# Editing a nanobody against a NifU domain protein

The target is the NIF system FeS cluster assembly NifU N-terminal domain-containing protein from Candidatus Paceibacterota.

Target sequence: MDDLYHEELLEAARNPHNKGQLPDADLSSPPATNSCGDSCHIFLKLSDDKRSISTLSWEGTGCVISTASLSLLSDHIRGKKVIEVLAWDEQTLLGWLGIESFSTARKKCLLLGLNTVQKLLAKT

Starting nanobody, numbered sequentially along the chain: QVQLVESGGGLVQAGGSLRLSCAASGATFSRLVMTWFRQAPGKEREFVAAVTPGNGFTTYLPSVKGRFTISRDNAKNTVYLQMSSLKPEDTAVYYCGGLRVSPDPSEPPIEYWGQGTQVTVSS

Computed backbone of the complex, before any changes:
Amino acid sequence: MDDLYHEELLEAARNPHNKGQLPDADLSSPPATNSCGDSCHIFLKLSDDKRSISTLSWEGTGCVISTASLSLLSDHIRGKKVIEVLAWDEQTLLGWLGIESFSTARKKCLLLGLNTVQKLLAKT
Amino acid sequence: QVQLVESGGGLVQAGGSLRLSCAASGATFSRLVMTWFRQAPGKEREFVAAVTPGNGFTTYLPSVKGRFTISRDNAKNTVYLQMSSLKPEDTAVYYCGGLRVSPDPSEPPIEYWGQGTQVTVSS
């Protein structure tokens, strides 16, 4: 209850960034889901040399946590090296939110977007 | 401090196989993205392969995909590069690398590098 009402998390969920399809994406995921009932569909545009991410756009439905996570991920990933993004983990996302830890169930909501992006990047 | 030591390089005929190993010492191997890079004489260092720490996702340089396999053994703090169907253009010094998130998320990732091991593929 208390961590779901953290103001940065609520604001990111209320005003999600970069939500929408990306028609000229270099990579797109099939819709991904988790056992929490969240879903997402990720669109990536890469740099010309394919070693950095230019833009992440996303669609999906889900809880406050998954929505906030996708919104923050889409902002933080811009301009980052692919191998750096592959190093990101749960603690990276929690740091952006200012939260020390989540329950196991809430971790699934937190990580859906990141895991989807990393799976897409690993196929390149 | 993390130290990386490569082994397994050598001379092999075209079409042959080699397995490179990279032993890591120090803390936090299980949190590193483990990588292989290579550098041929007069060329810039080139990415070869990476494997992520948690979910074990792999990615490869296109020219080696299907011929090389990266794997990790967290119990032994070791990453491997199994190289098959080797070609003369694979001749290079192969470097093991490790990458982790900085404790300060505004800083770039922390990089670790080995000394390299020579691979020579003869025709």
């Amino acid at each position: 209850m208390d961590d779901l009402y953290h103001e940065e998390l609520l604001e990111a969920a209320r005003n999600p960034h970069n939500k929408g399809q990306l028609p000229d994406a270099d990579l797109s995921s099939p819709p991904a889901t988790n056992s929490c009932g969240d879903s997402c569909h990720i669109f990536l545009k890469l740099s010309d040399d394919k070693r950095s991410i230019s833009t992440l756009s996303w669609e999906g439905t889900g809880c406050v946590i998954s929505t906030a996570s996708l919104s923050l991920l889409s902002d933080h990933i811009r301009g980052k090296k692919v191998i750096e993004v592959l190093a990101w983990d749960e603690q990276t996302l929690l740091g952006w939110l200012g939260i020390e830890s989540f329950s196991t169930a809430r971790k699934k909501c937190l990580l859906l977007g990141l895991n989807t992006v990393q799976k897409l990047l690993a196929k390149t | 401090q993390v130290q990386l030591v490569e082994s397994g390089g050598g001379l092999v005929q075209a079409g042959g196989s080699l397995r490179l190993s990279c032993a890591a010492s120090g803390a936090t191997f299980s949190r590193l993205v483990m990588t292989w890079f290579r550098q041929a004489p007069g060329k810039e260092r080139e990415f070869v392969a990476a494997v992520t720490p948690g979910n074990g996702f792999t990615t490869y340089l296109p020219s080696v995909k299907g011929r090389f396999t990266i794997s990790r053994d967290n119990a032994k703090n070791t990453v491997y590069l199994q190289m098959s169907s080797l070609k003369p253009e694979d001749t290079a010094v192969y470097y093991c690398g490790g990458l982790r998130v900085s404790p300060d998320p505004s800083e770039p990732p922390i990089e670790y590098w080995g000394q390299g091991t020579q691979v020579t593929v003869s025709s």

Every structure and outcome here is computed, and none has been measured.

## CDR2 and CDR3 along the target's helices

Trial 1, N55G/E107R, is predicted to be deleterious. In the starting design, Asn55 of CDR2 hydrogen-bonds to the target's Gln118, while Glu107 of CDR3 has no lasting contact. Glycine has no side chain to make that bond, which may be the cost, but the variant has no reliable pose and either edit could be responsible. The starting design remains the current lead.

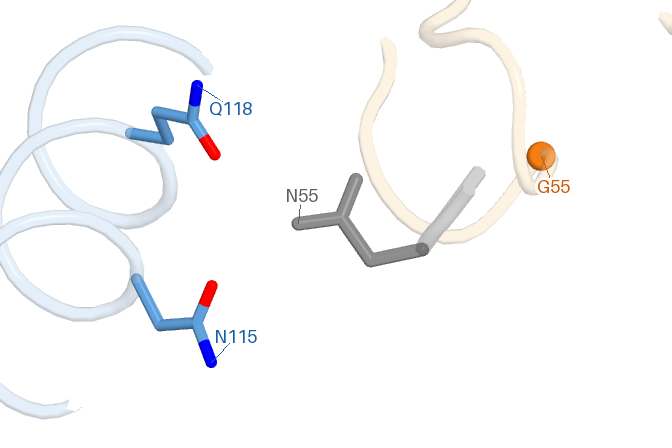
N55G is overlaid on the earlier design's pose, with the old side chain gray, the new residue orange and target residues Asn115 and Gln118 blue. Each close-up shows one of several predicted models, with close polar atoms joined by dashes; the text follows the consensus of the predictions, so the two can differ.

With T52I/L99A/V101I in trial 2, predicted binding is weaker. In the current lead, CDR2's Thr52 rests on target Leu86, and in CDR3, Leu99 covers target Ile83 and Ala87 while Val101 meets target Ala87 and Trp88. The replacements are all nonpolar, yet no dependable pose emerges, suggesting that this patch needs a particular shape as well as hydrophobicity.

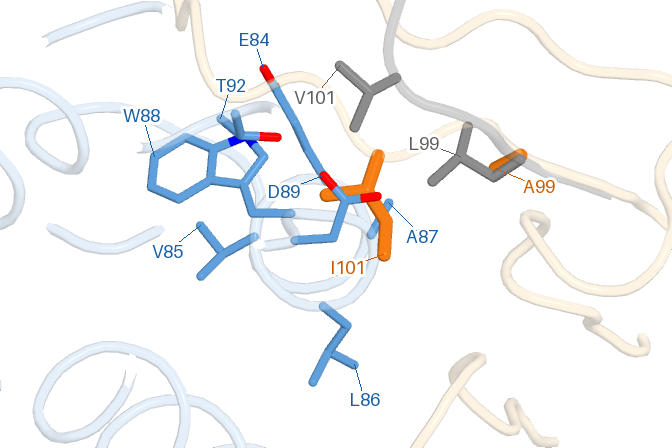
V101I and L99A are overlaid on the earlier pose near target Glu84, Ala87 and Trp88.

Trial 3 makes T52K/F57S and ranks lower. Lysine brings a long, charged side chain to the site beside target Leu86, and serine removes a CDR2 ring that lies against target Gln118, Lys119 and Ala122. Both could spoil nonpolar packing, although the variant's placement is too uncertain to show it.

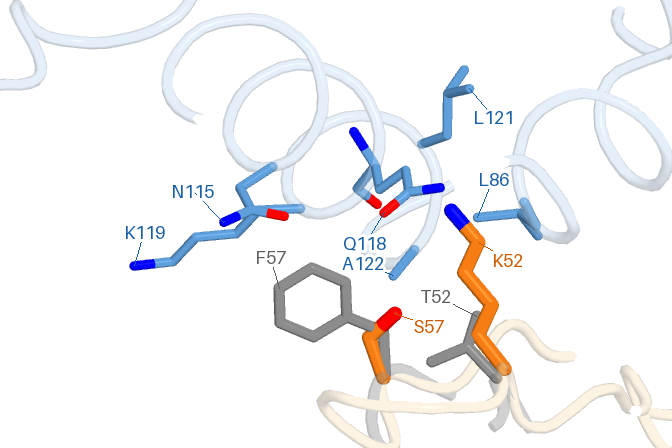
T52K and F57S are overlaid on the earlier pose beside target Leu86, Gln118, Lys119 and Ala122.

Trial 4, L32F/L99E/I110T, underperforms in silico. Of the original binder residues, only Leu99 touches the target consistently. Glutamate there would put a charge against the target's nonpolar Ile83 and Ala87, close to its acidic Glu84. That is a plausible reason why no convincing complex forms, but the other edits may contribute.

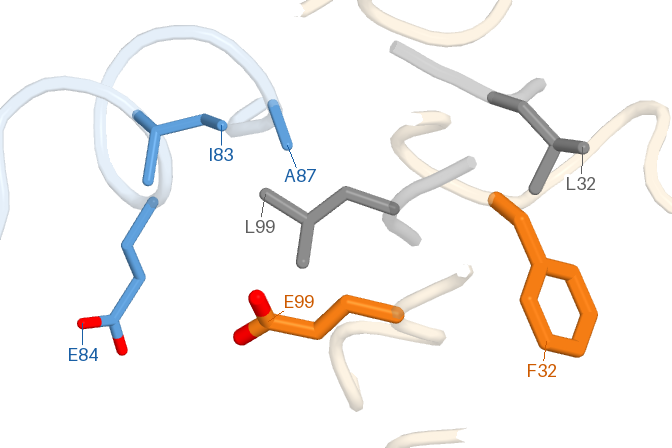
L99E and L32F are shown with target Ile83, Glu84 and Ala87.

F57N alone, in trial 5, weakens predicted binding. The binder's Phe57 offers a broad face to target Ala122 and the long side chains of target Gln118 and Lys119. With the smaller, polar asparagine, the pose becomes uncertain. Because the edit stands alone, it ties the loss to position 57, probably through the missing ring surface.

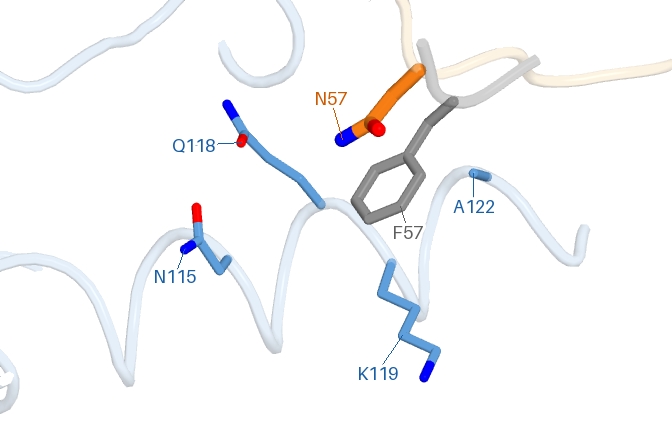
F57N is shown with target Asn115, Gln118, Lys119 and Ala122.

Trial 6 combines F57W/P109R and ranks below the current lead. Tryptophan keeps binder position 57 aromatic but enlarges it, while arginine replaces a CDR3 proline that leans on target Glu84. An opposite charge might seem attractive there, yet no trustworthy pose results. The larger ring may crowd the helix, or the loop may need proline's rigidity.

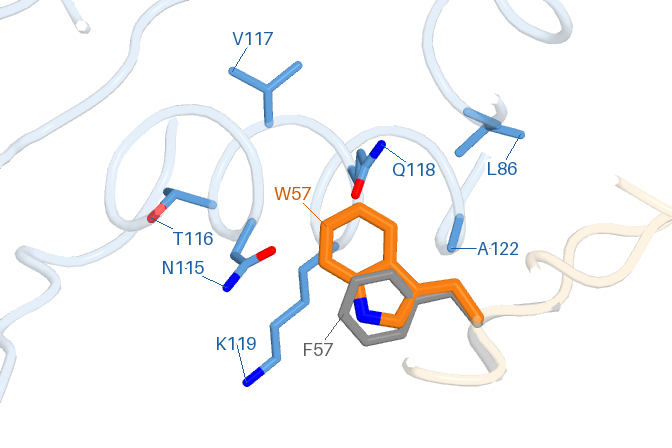
F57W is overlaid on the earlier pose near target Asn115, Gln118, Lys119 and Ala122.

## CDR1 and the charged edges

In trial 7, L32I/R100Y is predicted to be beneficial. Neither binder position holds a steady contact before or after. Two salt bridges appear elsewhere, from binder Arg31 to target Asp89 and from binder Glu111 to target Lys81. The edits may act indirectly by adjusting how CDR1 and CDR3 sit, and both are carried forward into the current lead.

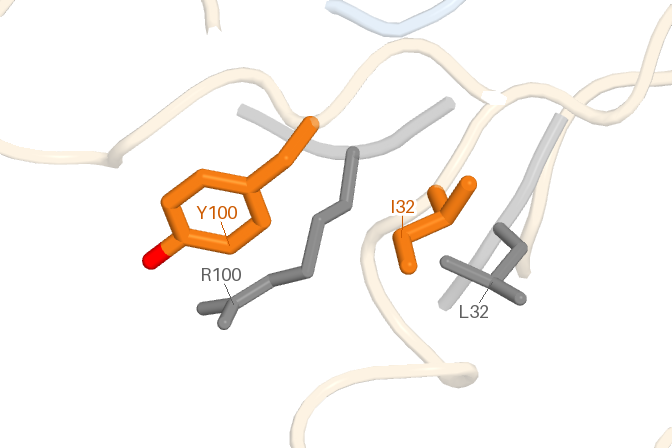
L32I and R100Y are shown with no target residue near enough to draw.

Trial 8, N55R/L99W, underperforms this lead in silico. Binder Asn55, which now only grazes target Gln118, becomes an arginine that lies against target Asn115 and hydrogen-bonds to it. Binder Leu99, now on target Ile83 and Glu84, becomes a tryptophan on target Lys81 and Ile83. These contacts look reasonable and do not explain the drop.

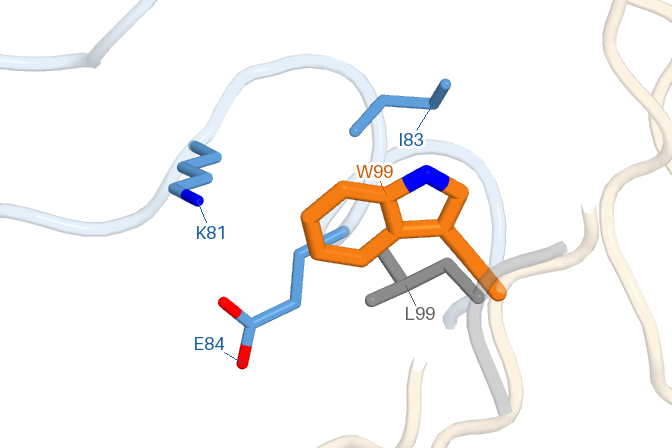
L99W is shown with target Lys81, Ile83 and Glu84.

Predicted binding is far weaker with R31L/P109K in trial 9. Leucine cannot keep the salt bridge from binder Arg31 to target Asp89, and lysine removes the proline ring against target Glu84. The variant cannot be placed with confidence. As in trial 6, a positive charge at binder position 109 comes with a loss, but neither trial isolates it.

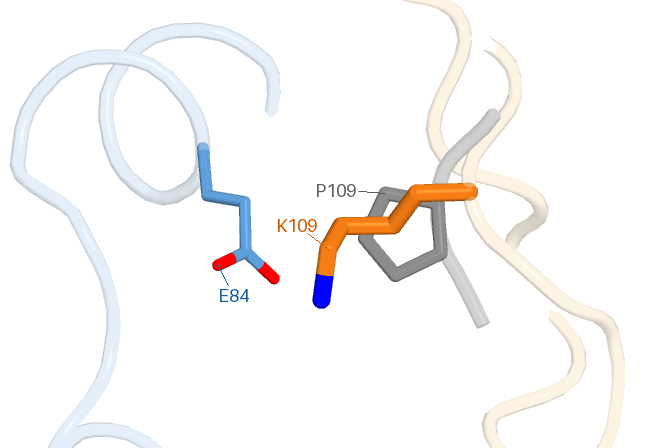
P109K is shown with target Glu84.

## The CDR2 face and its neighbours

Trial 10 introduces V33A/F57Y/P108K and ranks far higher. In CDR1, Ala33 keeps valine's contact with target Ala87, while position 108 in CDR3 still has no stable partner. Binder Tyr57 stays on target Gln118 and Lys119 but trades Ala122 for Asn115.

Elsewhere, binder Asn55 gains a hydrogen bond to target Asn115, binder Pro53 and Leu99 close onto target Ala87, and the salt bridge from binder Glu111 to target Lys81 is lost. A smaller residue 33 may let the loops settle closer, and tyrosine's hydroxyl may suit its polar surroundings, but the credit cannot be divided. All three edits join the current lead.

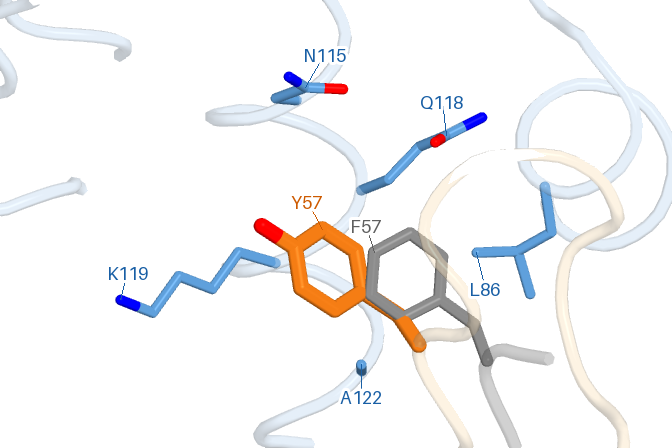
F57Y is shown with target Asn115, Gln118, Lys119 and Ala122.

A50Y/T58Y/P105S, in trial 11, is predicted to be strongly deleterious. In CDR2, Ala50 and Thr58 only brush target Ile83 and Ala122 respectively, while CDR3's Pro105 sits on target Gly95. The variant has no clear pose. A light contact need not mean there is room for tyrosine, and serine may also loosen CDR3.

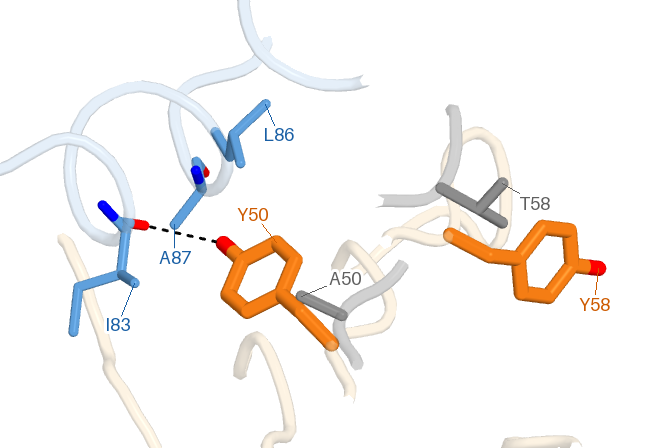
A50Y and T58Y are shown with target Ile83, Leu86 and Ala87.

Trial 12, T59S, is predicted to be roughly neutral. Like the threonine it replaces, binder Ser59 rests against target Ala122, and it also hydrogen-bonds to that residue's backbone. Threonine's extra methyl group therefore seems to matter little. The current lead keeps Thr59.

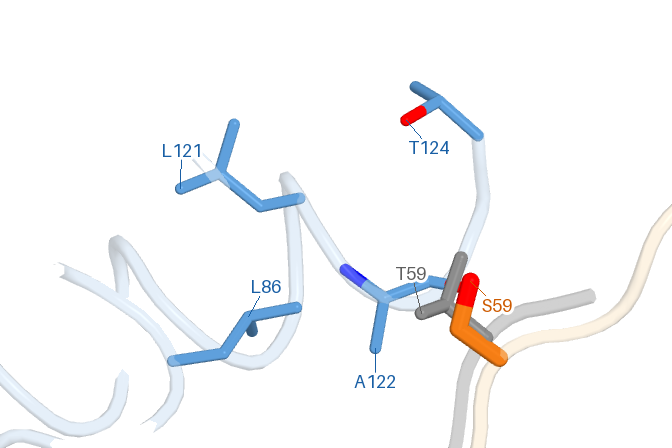
T59S is shown with target Leu121, Ala122 and Thr124.

Trial 13, P53N/N55R/Y57F, ranks far lower. Binder Asn53 only skims target Ala87 and Asp89, where proline sat against Ala87. Binder Arg55 keeps the hydrogen bond to target Asn115 but loses the one to Gln118, and binder Phe57 holds target Gln118 and Lys119 without Asn115. In CDR3, Leu99 and Val101 also leave target Ala87, so the disturbance seems to spread beyond the edited loop.

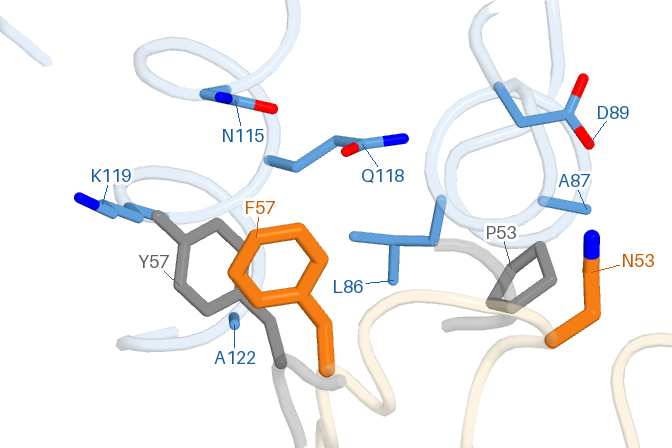
Y57F and P53N are shown with target Ala87, Asp89, Asn115, Gln118 and Lys119.

With T52L alone in trial 14, predicted binding is much weaker. Binder Thr52 lies against target Leu86, so leucine might seem a natural partner, yet the complex loses its well-defined pose. The site probably has room only for a small residue, or needs the hydroxyl. Either reading fits the isoleucine and lysine variants of trials 2 and 3.

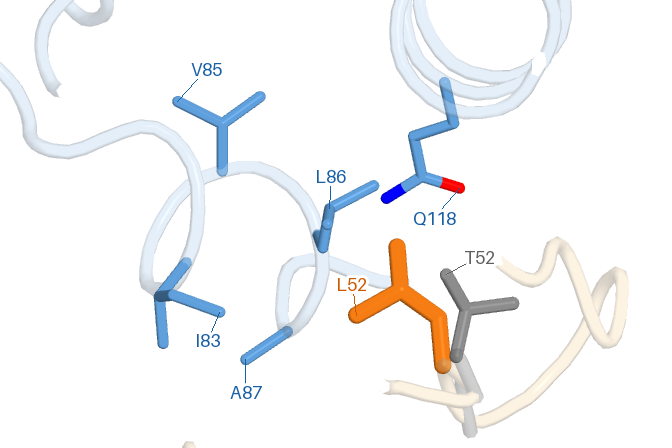
T52L is overlaid on the earlier pose near target Leu86, Ala87 and Gln118.

## The target surface from Ala87 to Trp96

Trial 15, V101L/P105I, underperforms by a wide margin in silico. Binder residue 101 keeps target Ala87 but exchanges Trp88 for Glu84, and binder Ile105 reaches target Trp96 as well as Gly95. The binder's Ala33 and Ala50 move onto target Ile83, and its Thr52 takes over from Ala33 on target Ala87. Meanwhile, binder Arg31 loses both its salt bridge to target Asp89 and its contact with Gln91. The larger side chains appear to shift the whole nanobody, and the new contacts do not compensate.

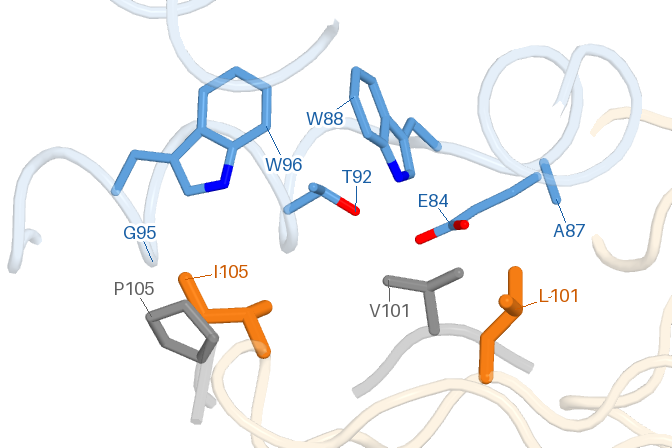
V101L and P105I are shown with target Glu84, Ala87, Trp88, Gly95 and Trp96.

P53L, in trial 16, outperforms the current lead in silico and is carried forward. Where the CDR2 proline sat against target Ala87, leucine only lightly touches Leu86, Ala87 and Asp89. Binder Thr52 gains target Gln118, binder Pro105 moves from target Gly95 to Trp96, and binder Val101 leaves target Ala87. Leucine's own contacts hardly explain the gain, which may come from this resettling of the loops.

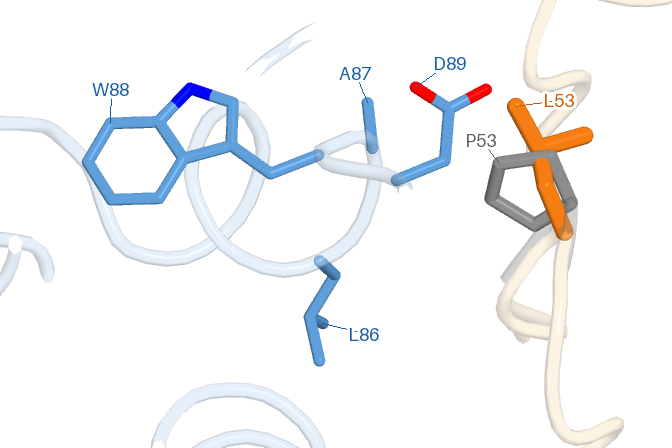
P53L is shown with target Leu86, Ala87, Trp88 and Asp89.

Trial 17 makes P105N, and predicted binding falls sharply. Binder Pro105 lies against target Trp96, and with asparagine no reliable pose remains. Proline both stiffens a loop and offers a nonpolar ring, and either property could matter. The serine and isoleucine variants agree with a preference for proline, though they carry other edits.

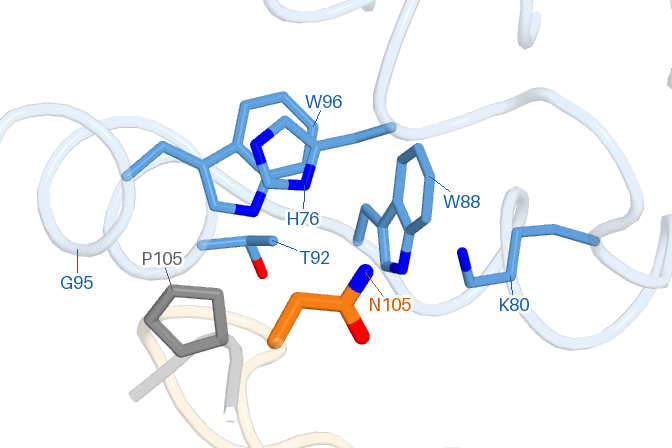
P105N is shown with target Trp88, Thr92, Gly95 and Trp96.

## The whole interface

The best design comes from trial 16 and carries L32I/V33A/P53L/F57Y/R100Y/P108K. It ranks far higher than the start, and its interface is confidently predicted.

Final sequence: QVQLVESGGGLVQAGGSLRLSCAASGATFSRIAMTWFRQAPGKEREFVAAVTLGNGYTTYLPSVKGRFTISRDNAKNTVYLQMSSLKPEDTAVYYCGGLYVSPDPSEKPIEYWGQGTQVTVSS

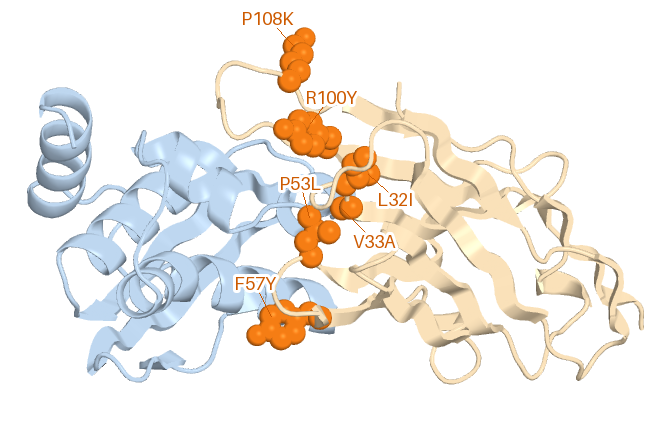
The final complex is shown with the target pale blue, the binder pale orange and side chains that differ from the start as orange spheres.

Along the target helix from Asn115 to Ala122, the predictions favor an aromatic ring flanked by small polar residues. Binder Tyr57 lies across target Asn115, Gln118 and Lys119, and binder Asn55 hydrogen-bonds to the first two. Binder Thr52 fits against target Leu86 and Gln118, and either threonine or serine at binder position 59 serves target Ala122. Leucine is preferred to proline at binder position 53.

From target Glu84 to Trp96, they favor compact nonpolar side chains and a salt bridge. The binder's Ala33 and Leu99 meet target Ala87, and its Leu99 and Pro109 meet target Glu84. Its Val101, Pro103 and Pro105 rest on target Trp88, Gln91 and Trp96 respectively, while its Arg31 pairs with target Asp89.

The clearest things to avoid in the binder, judging by single edits, are a bulky residue at 52 and a small polar replacement for the ring at 57 or the proline at 105. With less certainty, because the edits come in groups, the predictions also disfavor losing Arg31 or Asn55, changing the size or charge of Leu99, enlarging Val101, and replacing Pro109 with a positive residue.